# Editing a minibinder against Fibrinogen C domain-containing protein 1-like

The target was Fibrinogen C domain-containing protein 1-like, from Gnathostomata.

Target sequence: MIVASEESNSEKHSSILSTMLSSSRPRDCSDIYASGQREDGIYSVFPTHYPAGFQVYCDMSTDGGGWTVIQRREDGSVNFFREWDSYREGFGKITGEYWLGKLWLKQIHALSIQGNYELRIDLEDFENSTAFAQYGVFGVGLFSVDPEDDGYPLTIADYTGTAGDSLLKHNGMKFTTKDRDNDHSENNCASFYHGAWWYRNCHTSNLNGQYLRGQHTSYADGIEWSSWTGWQYSLKFTEMKIRPTRDERESK

Starting binder sequence: GERERRQRLRDELERIRDAAGEIHMRAIRRVKAELGDSAEGRRLVAALDQLMTPISEETDRQIAPLQ

Co-folded model of the target and the binder:
């Protein structure tokens, strides 16, 4: 009796079935990419803790694809100076400017128990120059019993890219909005810099800031990535996106 | 060694920038509390922003070669 051979074939069949099942109920854009989809666009995802699912924008073309977009700025049409409840529920339009919301971040917390996500941020200025930052370690609320009560603390590490790092100083910080102050300042950084972010005292990046359309005279209250365009330049385009790390994707 | 000295200098410059930022925010809050959105208040806010910008830019310039 060749039990080991039968188990090996069963493991190959189980892997094929797992891939087919994730194709029918993908948990993120990486699952959709693995199923063979190659077009950027709107897809439904069904995270483990949100089985009803919701629509997201998938970037299937950048750096091997499979990115779930969680934030985009492109034209200033959506107000990002919002209260905690808006950031909790998400807002905007997935075909334009939007913030996906903390429901998506709860799934990242749940997935982080079994694997790891990476973060990519694509940036563009008003002269159509582009840059990016990528972080091999990304999570929110990874060690929280209740991420909502704990303020969705950011875990971020392993920078690569062309934009320079403007996020590692925010590692360990909680999310702050104008009506919920979790920063390390005596002032509410969100109120002061007209945004919402994992503020410290206060920031080296402010991607949910004001859409001030390039060079501006106020200090640091635009859509800033300080290591690339400084403290008084509000970017034309930003896109924050996440996917499982290479090790996680290859272990499926 | 030299790498440790550069790291201490970067840390000190970053602390200085962070401290200047807190002073800037406190000053802006005080101006708004005393003068509101008056013409004088707006002029003082702009002046305080003008003071903060070169501090942050010069600090970044000094930190870059220490990395």
């Amino acid at each position: 009796m060749i039990v080991a051979s039968e188990e090996s074939n069963s493991e190959k069949h189980s892997s094929i079935l797992s891939t087919m099942l994730s194709s029918s109920r993908p948990r993120d854009c990486s699952d959709i990419y693995a199923s063979g989809q190659r077009e950027d666009g709107i897809y439904s995802v069904f995270p483990t803790h949100y089985p009803a699912g919701f629509q997201v924008y998938c970037d299937m073309s950048t750096d091997g694809g499979g990115w779930t977009v969680i934030q985009r700025r492109e034209d200033g049409s959506v107000n990002f100076f919002r209260e905690w409840d808006s950031y909790r529920e998400g807002f905007g339009k997935i075909t334009g400017e939007y913030w996906l919301g903390k429901l998506w971040l709860k799934q990242i917390h749940a997935l982080s128990i079994q694997g790891n996500y990476e973060l990519r941020i694509d940036l563009e200025d008003f002269e159509n120059s582009t840059a990016f930052a990528q972080y091999g370690v990304f999570g929110v609320g990874l060690f929280s019993v209740d991420p909502e009560d704990d303020g969705y603390p950011l875990t971020i590490a392993d920078y690569t890219g062309t934009a320079g790092d403007s996020l590692l100083k925010h590692n360990g910080m909680k999310f702050t909005t104008k009506d919920r102050d979790n920063d390390h300042s005596e002032n509410n950084c969100a109120s002061f810099y007209h945004g919402a972010w994992w503020y410290r005292n206060c920031h080296t990046s402010n991607l949910n800031g004001q859409y001030l359309r390039g060079q501006h005279t106020s200090y640091a209250d635009g859509i800033e990535w300080s290591s690339w365009t400084g403290w008084q330049y509000s970017l034309k385009f930003t896109e924050m996106k996440i996917r499982p790390t290479r090790d996680e994707r290859e272990s499926k | 060694g030299e790498r440790e000295r550069r790291q201490r200098l970067r840390d000190e410059l970053e602390r200085i920038r962070d401290a200047a930022g807190e002073i800037h925010m406190r000053a802006i809050r005080r101006v708004k509390a005393e003068l509101g959105d008056s013409a004088e208040g707006r002029r003082l806010v702009a002046a305080l922003d003008q003071l903060m910008t070169p501090i942050s830019e010069e600090t970044d310039r000094q930190i870059a070669p220490l990395q």

All structures and effects on binding were computed predictions rather than measurements.

## 1. D49S

D49S shortened Asp49, on the binder's second helix, which rested against target Tyr219. Once the edit was made, the binder was predicted to grip more loosely than the starting design, which remained the incumbent. Ser49 still lay against Tyr219, so the contacts did not explain the loss, although the carboxylate may have mattered.

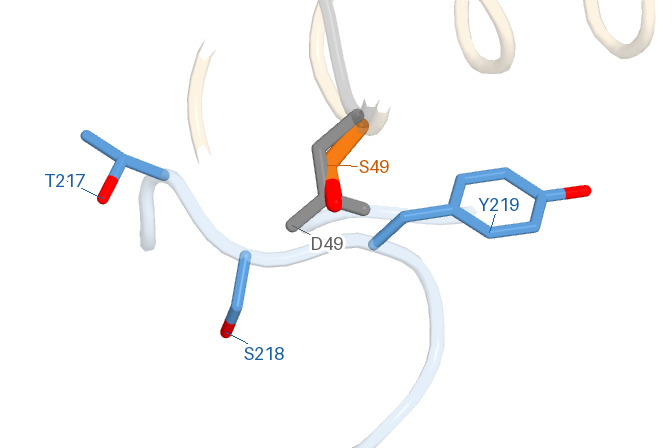
D49S, with the old side chain in gray, the new one in orange, and target Thr217, Ser218 and Tyr219 in blue. Each close-up shows one of several predicted models, with close polar atoms joined by dashes; a bond that most other predictions lack is treated as absent in the text.

## 2. R15D

R15D reversed the charge of Arg15, a first-helix binder residue with no lasting target contact. Grafting it onto the incumbent improved the predicted grip, and the edit was carried forward. Asp15 made no lasting contact either. Target Arg200 lay nearby, so replacing a positive charge with a negative one may have helped through longer-range electrostatics.

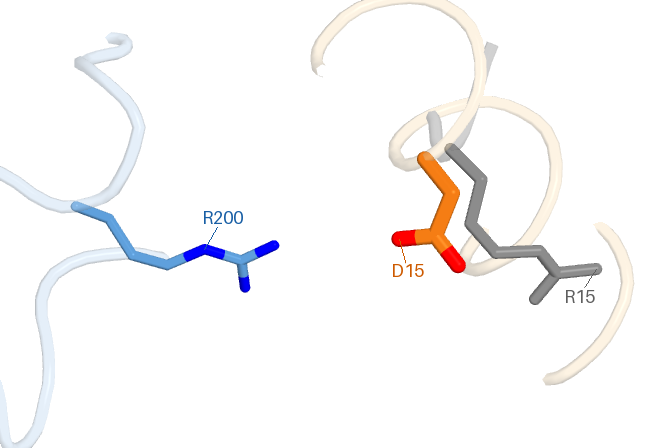
R15D, shown with target Arg200.

## 3. M25S

M25S truncated Met25, which reached from the first helix to target Asn187, Phe192 and Cys202. The variant looked like a far worse binder than the incumbent in the prediction. Ser25 hydrogen-bonded to Asn187 and still touched Phe192, but binder Asp49 and Ser56 lost their hydrogen bonds to target Tyr219, and binder Asp60 no longer packed against target Trp231. A small polar residue probably could not fill the space that methionine occupied, unsettling the second helix as well.

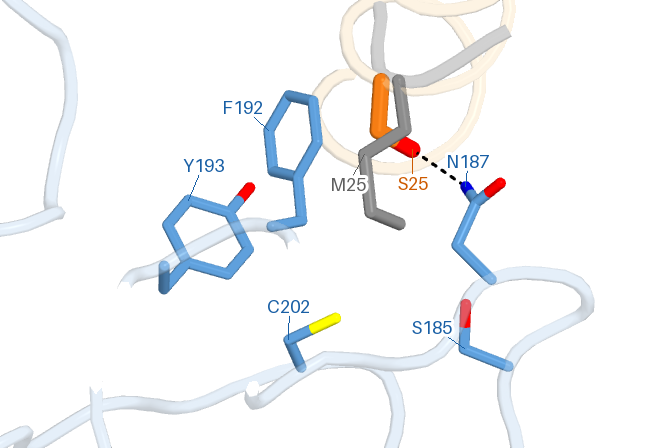
M25S among target Ser185, Asn187, Phe192, Tyr193 and Cys202.

## 4. V45R

V45R put a long, charged side chain in place of Val45, on the second helix and clear of the target. The change seemed to hurt predicted binding and was dropped. Arg45 also stayed clear, so no contact accounted for the result. The loss of valine's packing within the binder, or the added positive charge, may have been responsible.

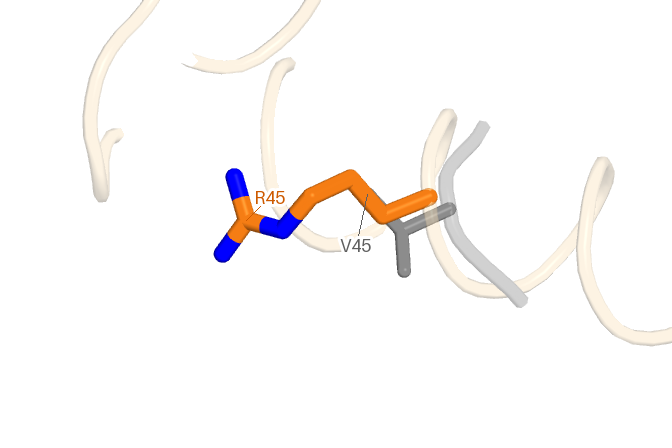
V45R, with no target residue close enough to be drawn.

## 5. D49S

D49S was next made in the R15D background, where binder Asp49 lay against target Ser218 and Tyr219 and hydrogen-bonded to the Tyr219 backbone. With the edit in place, the binder was expected to hold far more loosely than the incumbent. Ser49 only grazed Tyr219. A carboxylate is a good acceptor for a backbone amide, and serine was probably too short to engage this loop in the same way.

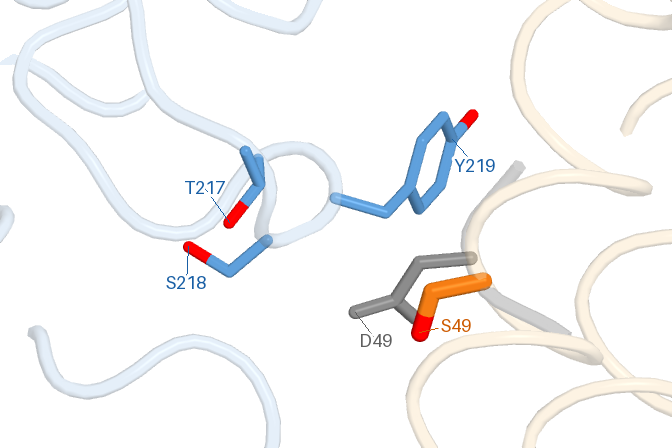
D49S in the R15D background, beside target Thr217, Ser218 and Tyr219.

## 6. H24Y

H24Y enlarged the ring of His24, a first-helix residue in contact with target Phe192 and Tyr219. Adding it to the incumbent left the modelled grip about unchanged, and it was not kept. Tyr24 touched the same aromatic residues. Binder Met25 gained a contact with target Tyr193, while binder Asp49 lost its hydrogen bond to the Tyr219 backbone. Either ring apparently suited this patch, and the changes elsewhere may have offset each other.

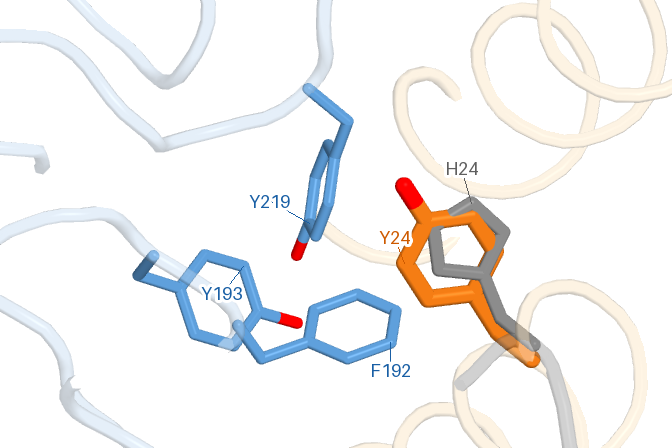
H24Y with target Phe192, Tyr193 and Tyr219.

## 7. R17E

R17E reversed the charge of first-helix Arg17, which leaned on target Trp231 but sat close to the like charge of target Lys169. As modelled, the variant looked like a worse binder than the incumbent. Glu17 formed a salt bridge with Lys169 and gave up the Trp231 contact, while binder Glu22 gained packing and a backbone hydrogen bond with target Glu186. Arginine's contact with the indole ring was probably worth more than the new charge pair.

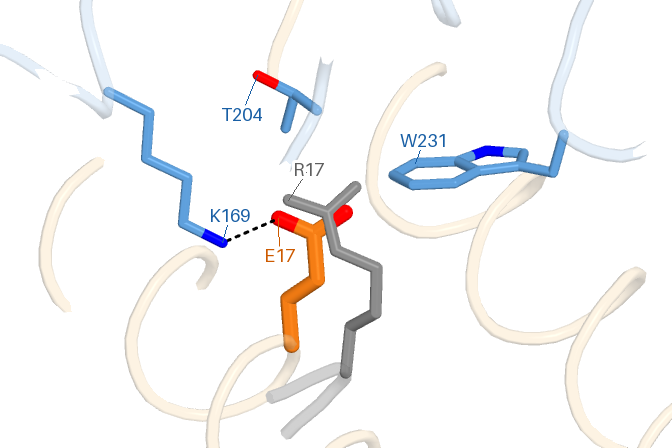
R17E with target Lys169, Thr204 and Trp231.

## 8. E14K

E14K placed a positive charge at Glu14, a first-helix residue that only brushed target Lys169. The change seemed to hurt predicted binding badly. The variant could not be placed reliably on the target, so its contacts were unknown. Repulsion between binder Lys14 and target Lys169 was a plausible cause, which would mean that charge mattered here despite little direct contact.

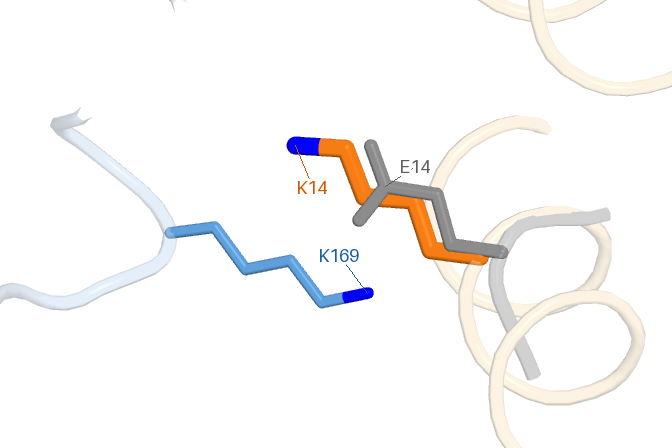
E14K and target Lys169, with the variant laid onto the earlier design's pose.

## 9. D49L

D49L substituted a hydrophobic residue for binder Asp49, which touched target Ser218 and Tyr219 and hydrogen-bonded to the latter's backbone. Once it was made, the computed grip was far looser than the incumbent's. No dependable binding arrangement emerged. Leucine branches as aspartate does, but its side chain cannot accept a hydrogen bond, which suggested that this loop needed a polar partner as well as sufficient reach.

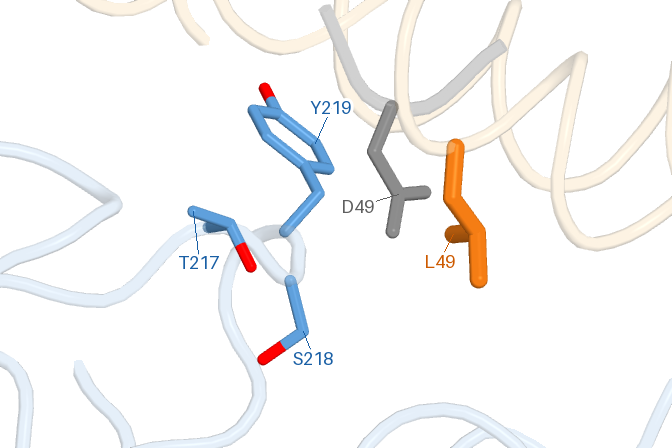
D49L near target Thr217, Ser218 and Tyr219.

## 10. M25Y

M25Y introduced an aromatic ring where binder Met25 nestled against target Asn187, Phe192 and Cys202. Grafting it onto the incumbent greatly loosened the predicted grip. The binder's position on the target became uncertain, leaving no new contacts to interpret. Tyrosine was probably too bulky and rigid. Together with the serine variant, this pointed to a site suited to a flexible, nonpolar side chain of intermediate size.

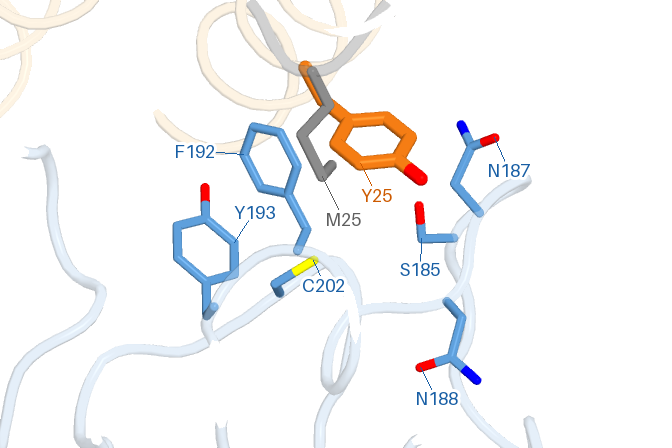
M25Y among target Ser185, Asn187, Asn188, Phe192, Tyr193 and Cys202.

## 11. R29K

R29K exchanged one basic residue for another at first-helix Arg29, which hydrogen-bonded to target Asn187. In the prediction, the variant looked like neither a better nor a worse binder, and the incumbent stood. Lys29 preserved the bond to Asn187, so a long hydrogen-bond donor of either kind appeared sufficient.

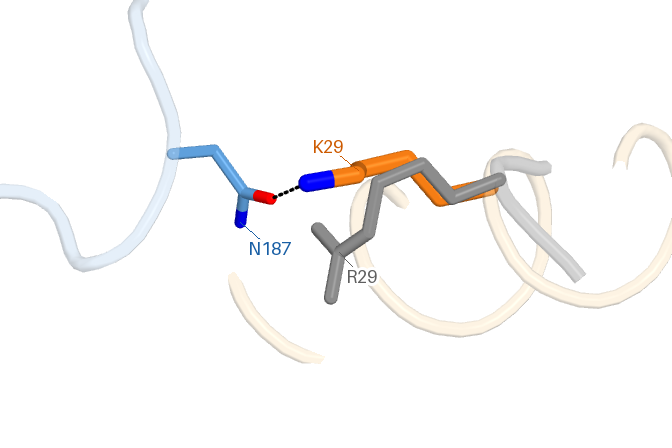
R29K beside target Asn187.

## 12. D60V

D60V removed the carboxylate of second-helix Asp60, which both touched and hydrogen-bonded to target Trp231. The change seemed to do great harm to predicted binding. Val60 lay against target Trp228 and Thr229 instead, and the interface rearranged. Binder Ser56 bonded to the Trp231 backbone, binder Thr59 met Trp231, and binder Ile63 met target Ser227. On the first helix, Asp18 lost its packing with target Asn201, and Glu22 drew away from target Ser185 and Glu186. The aspartate's hydrogen bond had probably helped to keep the binder in register.

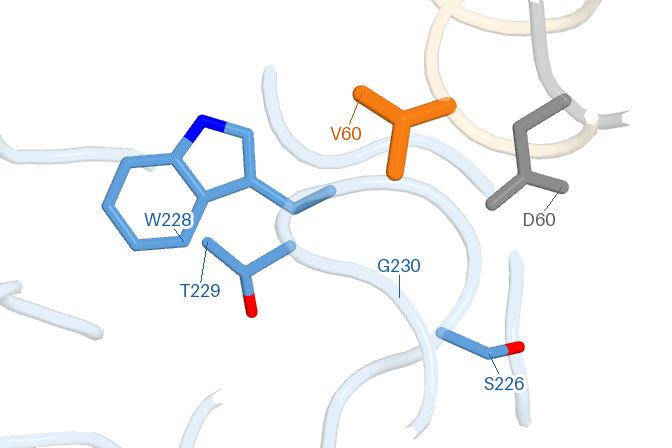
D60V with target Ser226, Trp228, Thr229 and Gly230, the old binder laid onto the new pose.

## 13. T59V

T59V swapped a hydroxyl for a methyl group at Thr59, a second-helix residue without a persistent target contact. Once the edit was made, the binder was predicted to grip more tightly, and R15D/T59V became the incumbent. Val59 did not engage the target either, so the contacts offered no explanation. A nonpolar residue of similar shape may have improved packing between the binder's helices.

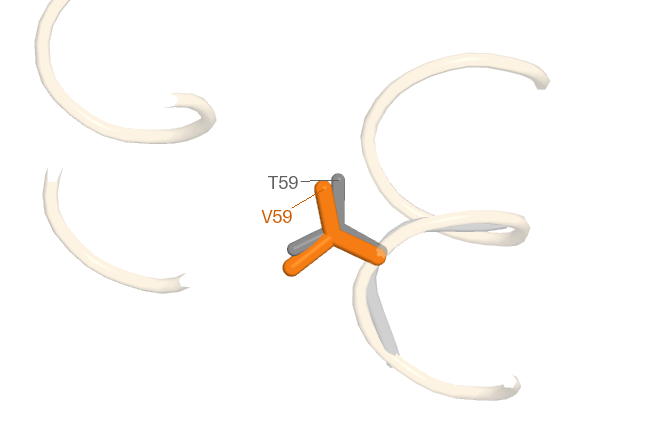
T59V, with no target residue within drawing distance.

## 14. D60E

D60E lengthened binder Asp60, the packing and hydrogen-bonding partner of target Trp231, while preserving its charge. Introducing it into the incumbent loosened the modelled grip. Glu60 made only glancing contact with target Ser227 and Trp231. Negative charge alone appeared insufficient, and the extra methylene probably carried the carboxylate out of position for the hydrogen bond.

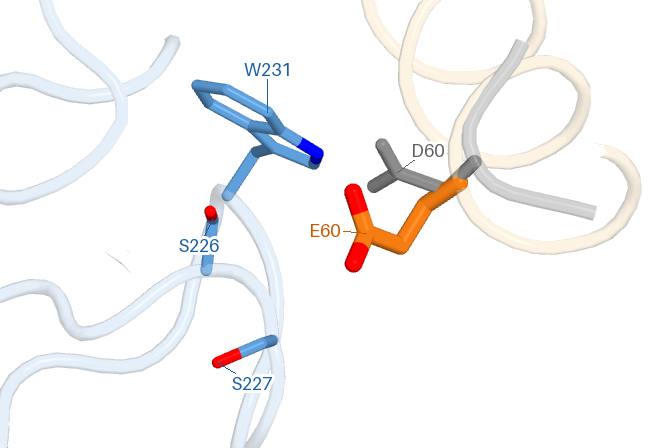
D60E with target Ser226, Ser227 and Trp231.

## 15. D49S

D49S was applied to R15D/T59V, in which binder Asp49 rested on target Ser218 and Tyr219 without the backbone hydrogen bond. The variant looked like a worse binder than the incumbent, as computed. Ser49 merely skimmed target Thr217, Ser218 and Tyr219, consistent with inadequate reach. Serine had thus been disfavored in each background, most strongly where aspartate had the backbone bond to lose.

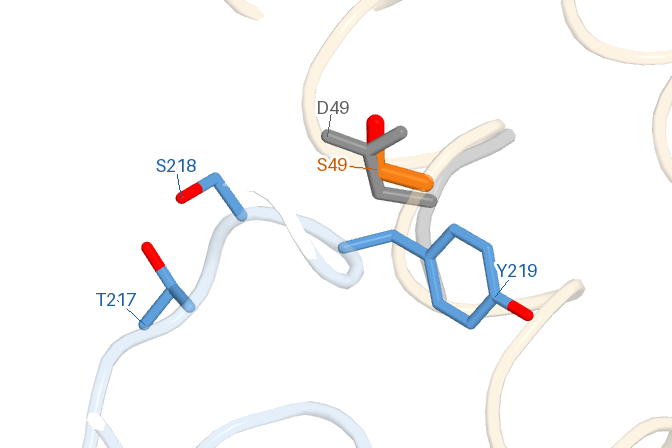
D49S in the R15D/T59V background, beside target Thr217, Ser218 and Tyr219.

## 16. R10M

R10M removed the charge of Arg10, a first-helix residue with no stable target contact. The change seemed to do essentially nothing to predicted binding and was not retained. Met10 likewise stayed off the target. Removing positive charge was therefore not helpful everywhere, perhaps because this position lay too far from the target's basic residues.

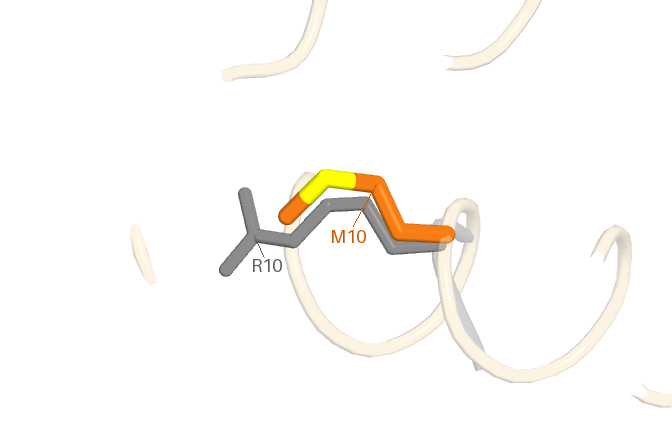
R10M, with no target residue near enough to appear.

## 17. M52F

M52F replaced second-helix Met52, which lay against target Tyr219, with a rigid aromatic residue. With this edit, the binder was expected to grip far more loosely than the incumbent. Phe52 made no sustained target contact. Binder Thr53 came to touch Tyr219 and lost its hydrogen bond to target Gln232, and binder His24 lost contact with target Phe192. The ring probably could not fit where flexible methionine had, disturbing how both helices sat.

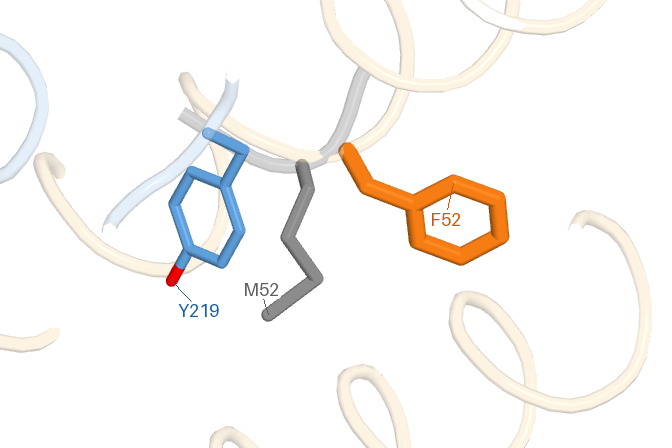
M52F with target Tyr219.

## 18. P54A

P54A replaced Pro54, which sat within the second helix and had no regular target contact. Grafting it onto the incumbent improved the predicted grip, and the edit was kept. Ala54 had no such contact either, so the benefit was presumably indirect. Proline lacks the amide hydrogen needed for helical hydrogen bonding, whereas alanine favors helices, and it may have steadied the segment carrying binder Met52, Thr53 and Ser56.

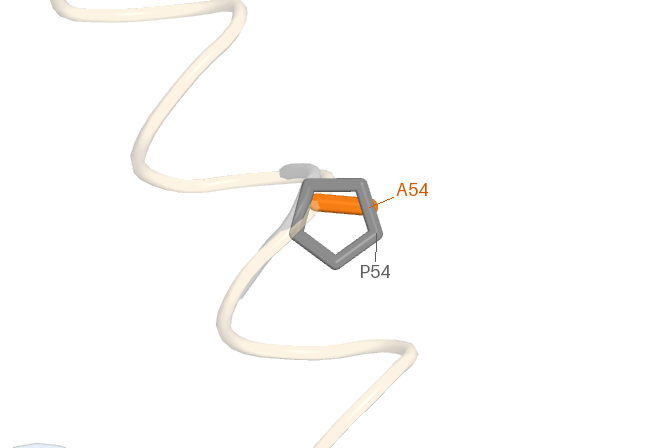
P54A, with no target residue close enough to be shown.

## The final design and what the predictions favored

The best design was R15D/P54A/T59V, which had a confidently modelled interface and was predicted to bind far better than the starting design.

Final binder sequence: GERERRQRLRDELEDIRDAAGEIHMRAIRRVKAELGDSAEGRRLVAALDQLMTAISEEVDRQIAPLQ

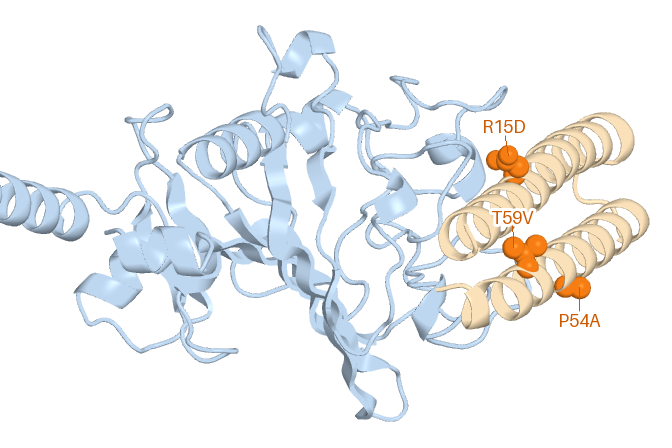
The final complex, with the target in pale blue, the binder in pale orange and the side chains of R15D/P54A/T59V as orange spheres.

None of the retained edits made steady contact with the target. The predictions favored keeping the contact residues and adjusting those around them, with an acid at binder position 15, a helix-forming alanine at 54 and a nonpolar valine at 59.

On the first helix, the predictions favored flexible, nonpolar Met25 against target Asn187, Phe192 and Cys202, and Arg17 against target Trp231. They also favored acidic Glu14, which formed a salt bridge with target Lys169 in the final model. Binder position 24 accepted histidine or tyrosine against target Phe192 and Tyr219, and position 29 accepted arginine or lysine as a donor to target Asn187. On the second helix, the preferred residues were Asp49 and Met52 at target Tyr219, and the short carboxylate of Asp60 at target Trp231.

Other modelled contacts went untested by edits. Binder Asp18 formed salt bridges with target Lys169 and Arg200, as did binder Arg26 with target Glu186, and binder Ile28 lay against target Phe192. Binder Glu22, Thr53 and Ser56 hydrogen-bonded to target Ser185, Gln232 and Tyr219, respectively.

The predictions disfavored aromatic rings in place of the binder's interface methionines, a small polar residue at 25, every replacement tried for Asp49 and Asp60, and positive charge at 14 or 45. They also disfavored giving up the contact between binder Arg17 and target Trp231, even in exchange for a salt bridge.